The starting design is a helical minibinder of 79 residues that lies against strands and adjoining loops of its target, a DUF306 domain-containing protein from Hyphomicrobiales. All structures and binding outcomes described here are computed predictions, not measurements.

Target sequence: MNRAFAVVFAGLLAQPAAASEIHLDCERSNQTARVDVDTDRKFLQIMWSEGVAEEYTQGDSYISGPDKSGRKEKVVYVMSMEKSLVTFGTDRLCMEDGAAKCSEQHLRNTLDVGRGELRYNNGDEIAVLACRPAPPGRRF

Starting binder sequence: GMLDRVPNMSTSEDLHFVIKQIKFAIEDDDEEWMRNVREAAPIVLERYRENPEAQADENTRDLYPRAEEAVARLEEAMR

Computed backbone of the complex, before any changes:
Amino acid sequence: MNRAFAVVFAGLLAQPAAASEIHLDCERSNQTARVDVDTDRKFLQIMWSEGVAEEYTQGDSYISGPDKSGRKEKVVYVMSMEKSLVTFGTDRLCMEDGAAKCSEQHLRNTLDVGRGELRYNNGDEIAVLACRPAPPGRRF
Amino acid sequence: GMLDRVPNMSTSEDLHFVIKQIKFAIEDDDEEWMRNVREAAPIVLERYRENPEAQADENTRDLYPRAEEAVARLEEAMR
Repeated sequence: MNRAFAVVFAGLLAQPAAASEIHLDCERSNQTARVDVDTDRKFLQIMWSEGVAEEYTQGDSYISGPDKSGRKEKVVYVMSMEKSLVTFGTDRLCMEDGAAKCSEQHLRNTLDVGRGELRYNNGDEIAVLACRPAPPGRRF
Repeated sequence: GMLDRVPNMSTSEDLHFVIKQIKFAIEDDDEEWMRNVREAAPIVLERYRENPEAQADENTRDLYPRAEEAVARLEEAMR
């Protein structure tokens, strides 16, 4: 039996995954964030200096609620990259009205890797952080 | 503390948040972060135990044992 094809193919496939990672240190006057991206896994993590982390894996979801009015929502994470621009955030999709109707909400943030700029939308304001390359290695 | 930075969450969001923060703190092996979430997690668990509406909701009820398991993993990681 000739298995030379399998060995050669395995060797050729071992290389691409590591090139998919982006690691940035981002800052503004009173706030810093470490941002780690894996473009092949469609995965972005932010570690805020305030001690909170966020993870955006494309298509991950959870159910929020019921809140005090009885509303239930599905929260879906979005993460995609086109050229040097990473777009990420959440969609809140109505599952169940309460005493008040739920409405769909879509929050979007951008990470421009080419410009070194994170624009983070918390729903009230947009925070703009300047980003620089960080040492490689993901700890998550 | 940590909960002051994430306002207006439902009980299911509180439980999901704690599960994720524990995962992140362990993966990063960050002692200060682990201490912060170890301090916050019991508050979230107690909110669930004091909330019959949360306990009646299947989604929230399913999250609770996962949050307990996450806390156990955190305690082991901190030993």

Binder helix 2 supplies much of the interface. Its E13 pairs with target R92, H16 rests on target Y62, and K20 and K23 form salt bridges with target E55. Further along, binder Q21 hydrogen-bonds to the backbone of target A53, and binder F24 covers target A53 to E55. From helix 3, W33 lies against target M47 and A53. Binder S10, S12, N59 and T60 engage the target backbone at I63 and G65, and binder D57 pairs with target K72.

Step 1. Introduced into the binder, W33F gives a predicted affinity that is greatly improved. The phenylalanine keeps the tryptophan's contacts with target M47 and A53 and also meets target G51, while binder E13 gains a hydrogen bond to target Y62. The smaller ring probably fits this nonpolar patch more comfortably. W33F is carried forward.

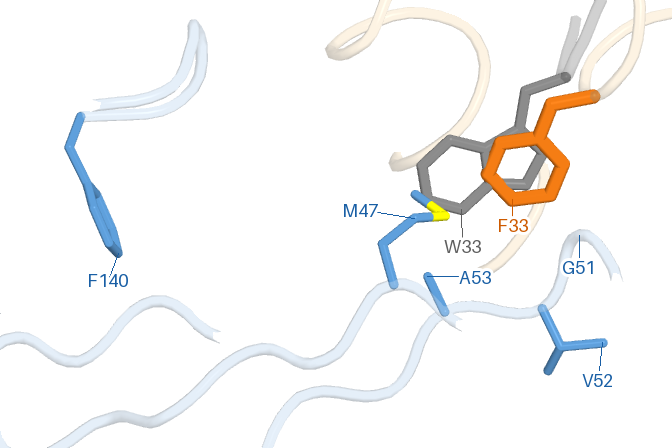
W33F near target M47, G51 and A53, with the old side chain in gray, the new one in orange and target residues in blue. Dashes in these pictures mark polar contacts in a single prediction; the text goes by what most predictions agree on, which may be fewer bonds.

Step 2. Q21N on the binder puts predicted binding far below that of the best design so far. The glutamine in helix 2 hydrogen-bonds to the backbone of target A53, whereas the variant cannot be placed reliably on the target. Asparagine has the same amide on a chain one methylene shorter, which suggests that reach matters here. Q21 stays.

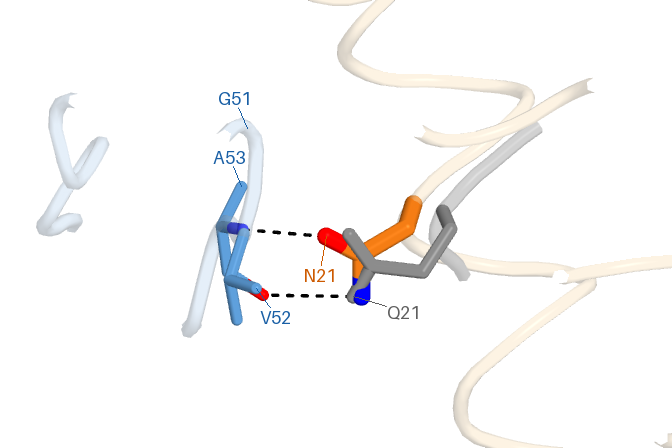
Q21N beside target G51, V52 and A53.

Step 3. Under E13Q, the computed affinity moves sharply downward. Binder E13 hydrogen-bonds to target Y62 and S64 and forms a salt bridge with target R92. Glutamine retains the size and some capacity for hydrogen bonding, so the missing negative charge is the likely cause, although the variant's position is too uncertain to show new contacts. E13 is retained.

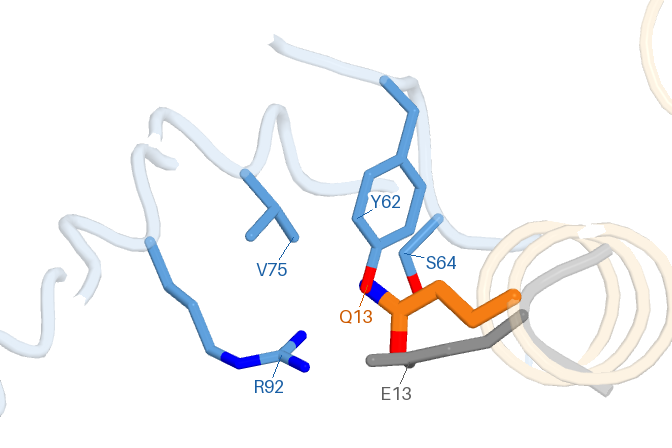
E13Q overlaid on the earlier pose, with target Y62, S64 and R92.

Step 4. Introduced together, S10E, F33S and N59K give a predicted affinity that is severely compromised, and no dependable complex emerges. Before the change, binder S10 hydrogen-bonds to target S64 and G65, binder F33 covers the patch at target M47, and binder N59 bonds to the backbone of target I63. Removing the ring or putting long charged side chains in place of compact polar ones could each be costly. The effects cannot be separated, and all three are dropped.

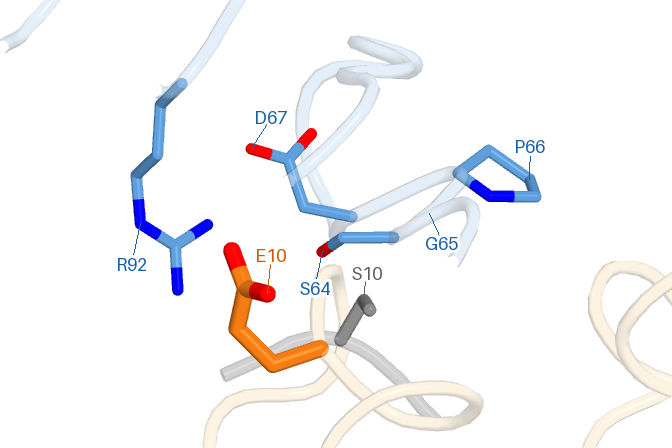
S10E overlaid on the earlier pose, with target S64, G65 and D67.

Step 5. With D4S, F24D and F33W on the binder, modelled binding is far down against the best design so far. Binder D4 in helix 1 has no persistent partner, but both phenylalanines rest on the target around A53. An aspartate at binder position 24 would bring negative charge toward target E54 and E55, and F33W undoes the earlier gain. Either may contribute to the lack of a settled binding mode, and the set is discarded.

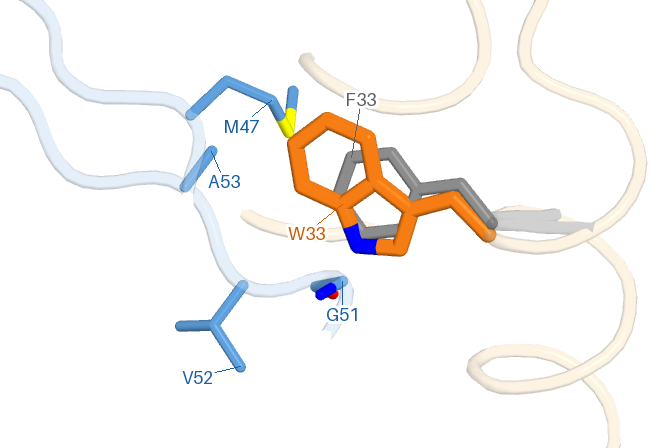
F33W overlaid on the earlier pose, with target M47, G51 and A53.

Step 6. Under N8L, the expected affinity falls steeply. Binder N8 sits in helix 1 and makes no lasting contact with the target, yet the leucine variant has no well-defined placement. The contacts do not explain this result. N8 is kept.

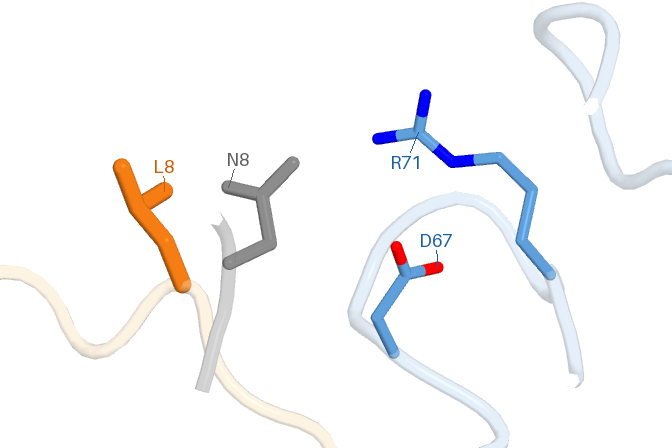
N8L overlaid on the earlier pose, with target D67 and R71.

Step 7. Introducing V6L, H16R and N59D leaves the computed affinity badly compromised. In the best design so far, binder V6 has no consistent contact, H16 lies on target Y62, and N59 bonds to the backbone of target I63. The variant's arrangement is uncertain. Losing the histidine ring or the asparagine amide might be responsible, but this step isolates neither, and none of the three is adopted.

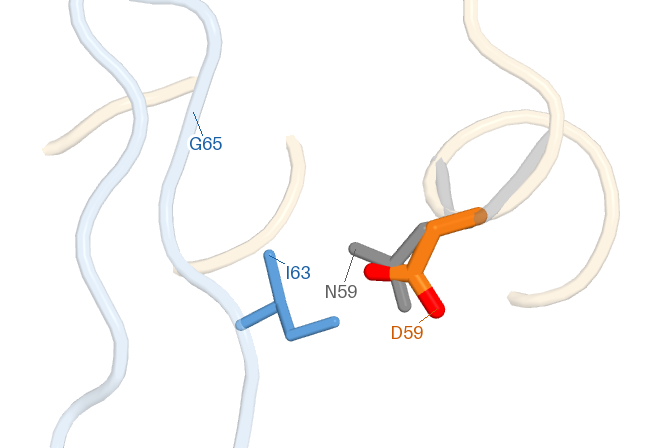
N59D overlaid on the earlier pose, with target I63 and G65.

Step 8. G1T, N8Q and H16F on the binder send predicted binding far down. Of the original residues, only H16 is in regular contact with the target, at Y62. Phenylalanine keeps a ring there but lacks histidine's polar nitrogens. Since binder position 8 has already proved sensitive, and there is no trustworthy complex to inspect, the loss cannot be assigned to H16F. The design is left as it was.

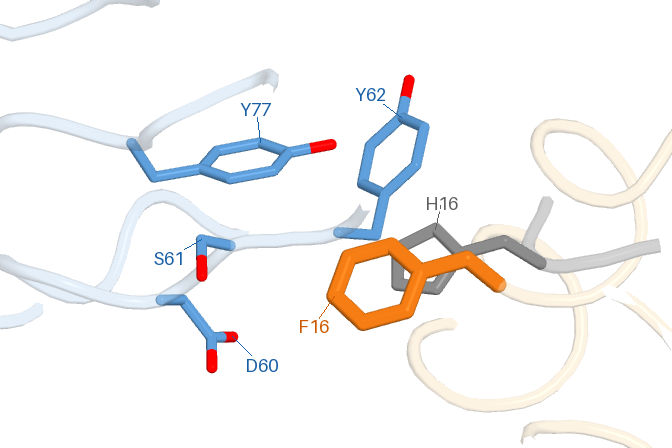
H16F among target D60, Y62 and Y77.

Step 9. Under D57Q, the modelled affinity moves downward. The glutamine in this binder loop still leans on target P66, but the salt bridge with target K72 is gone. Elsewhere, binder N59 gains a hydrogen bond to the backbone of target G65, and binder E13 loses its bond to target Y62. A neutral amide appears to be a poor substitute for a charge beside the lysine, and D57 stays.

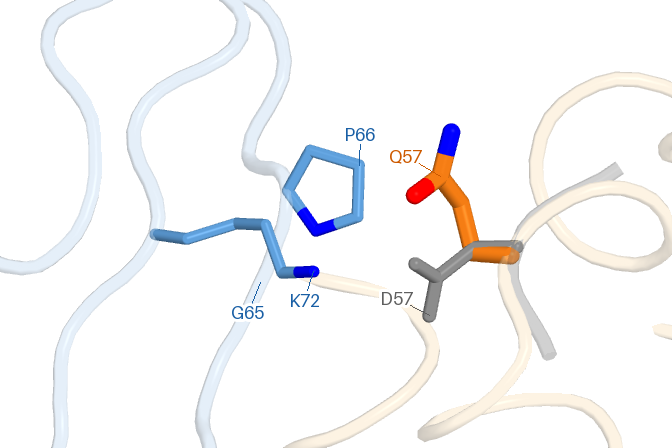
D57Q beside target G65, P66 and K72.

Step 10. Introduced at the same position, D57T gives a predicted affinity that is heavily compromised. Threonine cannot form the salt bridge with target K72 either, and this variant is not reliably docked at all. Its branched side chain may also disturb the loop against target P66, which could explain why it fares worse than glutamine. The aspartate again remains.

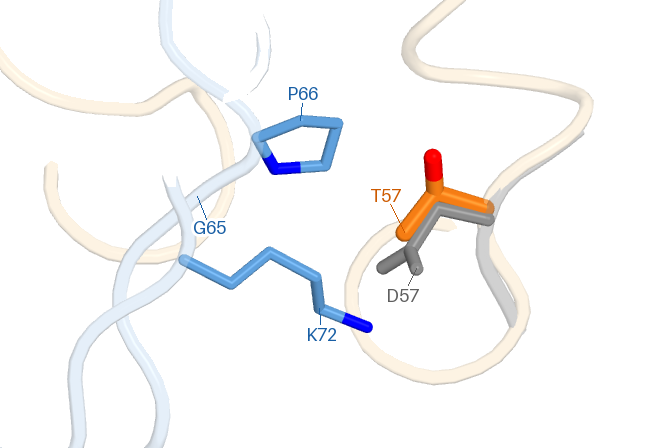
D57T overlaid on the earlier pose, with target P66 and K72.

Step 11. With N8V, E13L and F17Y on the binder, computed binding is far below the best design so far. Leucine can reproduce none of the polar bonds from binder E13 to target Y62, S64 and R92. Tyrosine adds a hydroxyl where binder F17 meets the nonpolar target V52, and binder N8 changes again. Step 3 makes E13L a plausible cause, but the complex is ill-defined and the others may contribute. All are set aside.

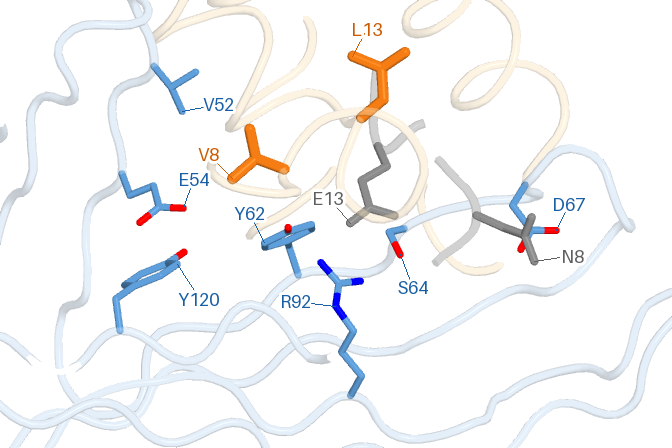
E13L and N8V with target Y62, S64, D67 and R92.

Step 12. Under N59D alone, the predicted affinity drops sharply. Binder N59, in helix 5, touches target I63 and hydrogen-bonds to its backbone, while the aspartate variant finds no convincing position. Aspartate lacks the amide's hydrogen-bond donor, which may matter in the design as it now stands. The replacement is not taken at this step.

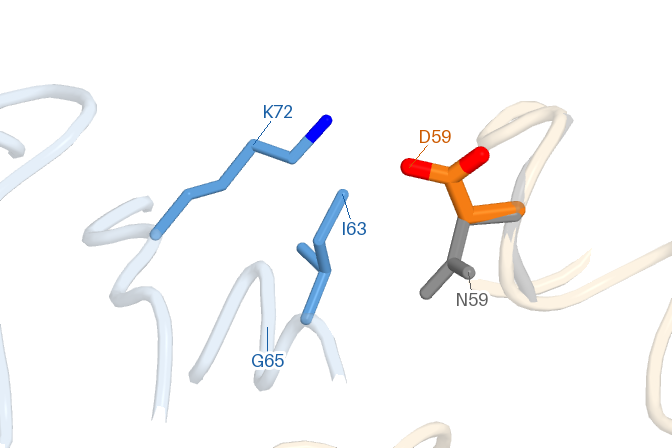
N59D overlaid on the earlier pose, with target I63, G65 and K72.

Step 13. Introduced into the binder, F24V gives a computed affinity that is much improved. The phenylalanine spans target A53, E54 and E55, whereas valine sits against target Q45 and A53. Its neighbors in helix 2 adjust: K20 now also presses against target E55, Q21 against target A53, and D28 trades a salt bridge with target R139 for a hydrogen bond to target Q45. A compact nonpolar side chain seems to let the helix settle closer to the strands. F24V joins W33F.

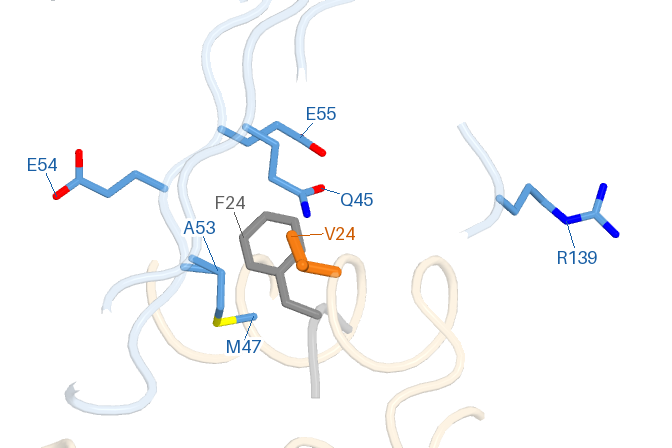
F24V among target Q45, A53, E54 and E55.

Step 14. S12H, K23R and T60F on the binder bring expected binding far down, with no clear bound arrangement. Beforehand, binder S12 bonds to the backbone of target G65, K23 pairs with target E55, and T60 only grazes target G65 and P66. Arginine preserves the charge, so crowding of the target loop by two new rings is a reasonable but untested explanation. None is kept.

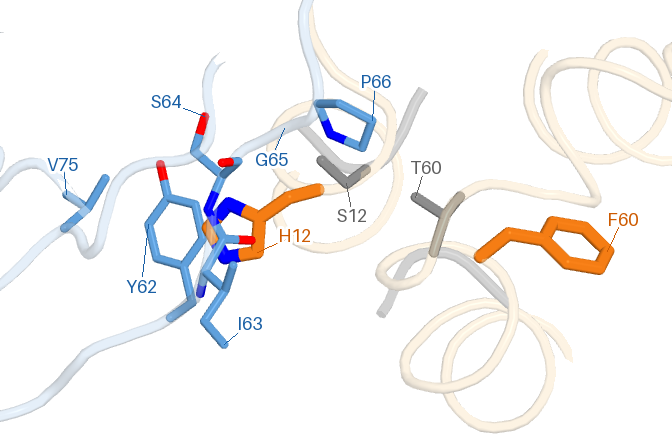
S12H and T60F overlaid on the earlier pose, with target S64, G65 and P66.

Step 15. Under F33W, now alongside V24, the predicted affinity moves downward. Tryptophan retains the contacts with target M47, G51 and A53 and adds target V52. Binder V24 and D28 also come to touch target M47, but D28 loses its hydrogen bond to target Q45. More contact is thus no guarantee of a better fit, and the larger ring may shift its neighbors unfavorably. F33 stays, in agreement with step 1.

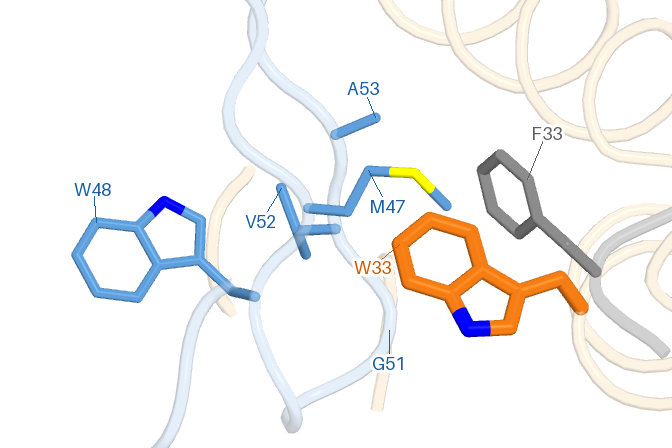
F33W against target M47, G51, V52 and A53.

Step 16. Introduced into helix 1, M2T gives a modelled affinity that is severely compromised. Binder M2 only brushes target G51, too little to explain why the variant cannot be positioned with confidence. Threonine is more polar and less favorable in a helix, so the effect may lie within the binder itself. M2T is dropped.

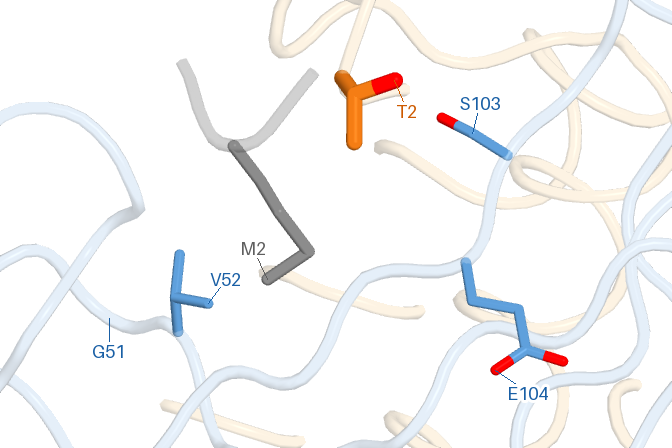
M2T overlaid on the earlier pose, with target G51 and V52.

Step 17. With M2I, D14G and N59D on the binder, predicted binding is up against the best design so far. Binder I2 remains nonpolar and lightly meets target V52 as well as G51, while position 14 in helix 2 has no stable contact before or after. Binder D59 still touches target I63 but exchanges the backbone hydrogen bond for a salt bridge with target K72. Binder K20 gains a salt bridge with target D60, and binder E13 no longer rests on target Y62. Because N59D alone was strongly unfavorable in step 12, its acceptance here presumably depends on V24, I2 or G14. No single replacement can take the credit, and all three are carried forward.

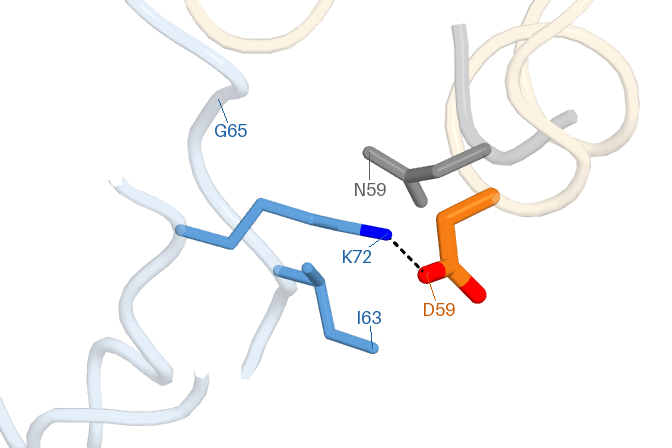
N59D beside target I63, G65 and K72.

The best design overall is the one from step 17. It carries M2I, D14G, F24V, W33F and N59D and is predicted to bind far better than the starting design.

Final binder sequence: GILDRVPNMSTSEGLHFVIKQIKVAIEDDDEEFMRNVREAAPIVLERYRENPEAQADEDTRDLYPRAEEAVARLEEAMR

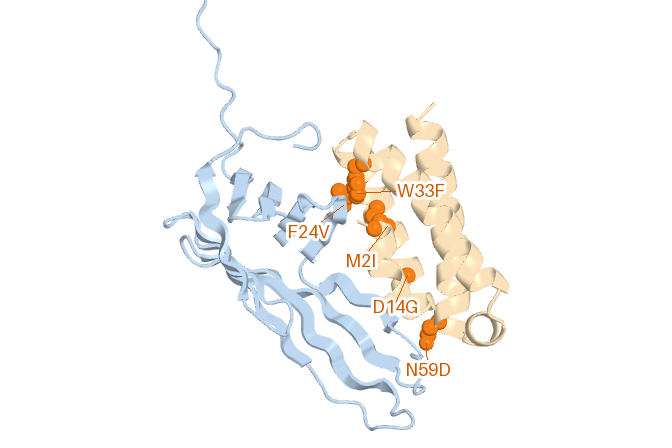
The whole final complex, with the target in pale blue, the binder in pale orange and side chains that differ from the start as orange spheres.

Against this target, the predictions favor nonpolar side chains of moderate size over target Q45, M47 and A53. Valine is preferred to phenylalanine at binder position 24, and phenylalanine to tryptophan at position 33, each shown by a single replacement. Beside them, binder position 21 does better with glutamine than with the shorter asparagine, probably because it reaches the backbone of target A53.

Around that patch, the predictions favor complementary charges. The best supported are binder E13 against target R92 and binder D57 against target K72, where every neutral substitute tried does worse. The final model also pairs binder K20 and K23 with target E55, K20 with target D60, and D29 with target R138. It places the rings of binder H16 and F17 on target Y62 and V52, and the small polar S10 and S12 at the backbone of target G65, though none of these is tested alone. Aspartate at binder position 59 can also pair with target K72, but is favored only in the final combination.

The predictions argue against neutralizing binder E13 or D57, shortening Q21, or restoring the larger rings at 24 and 33, and less certainly against bulk near target G65. Binder positions with little or no contact also call for care, since N8L and M2T each cause a large predicted loss.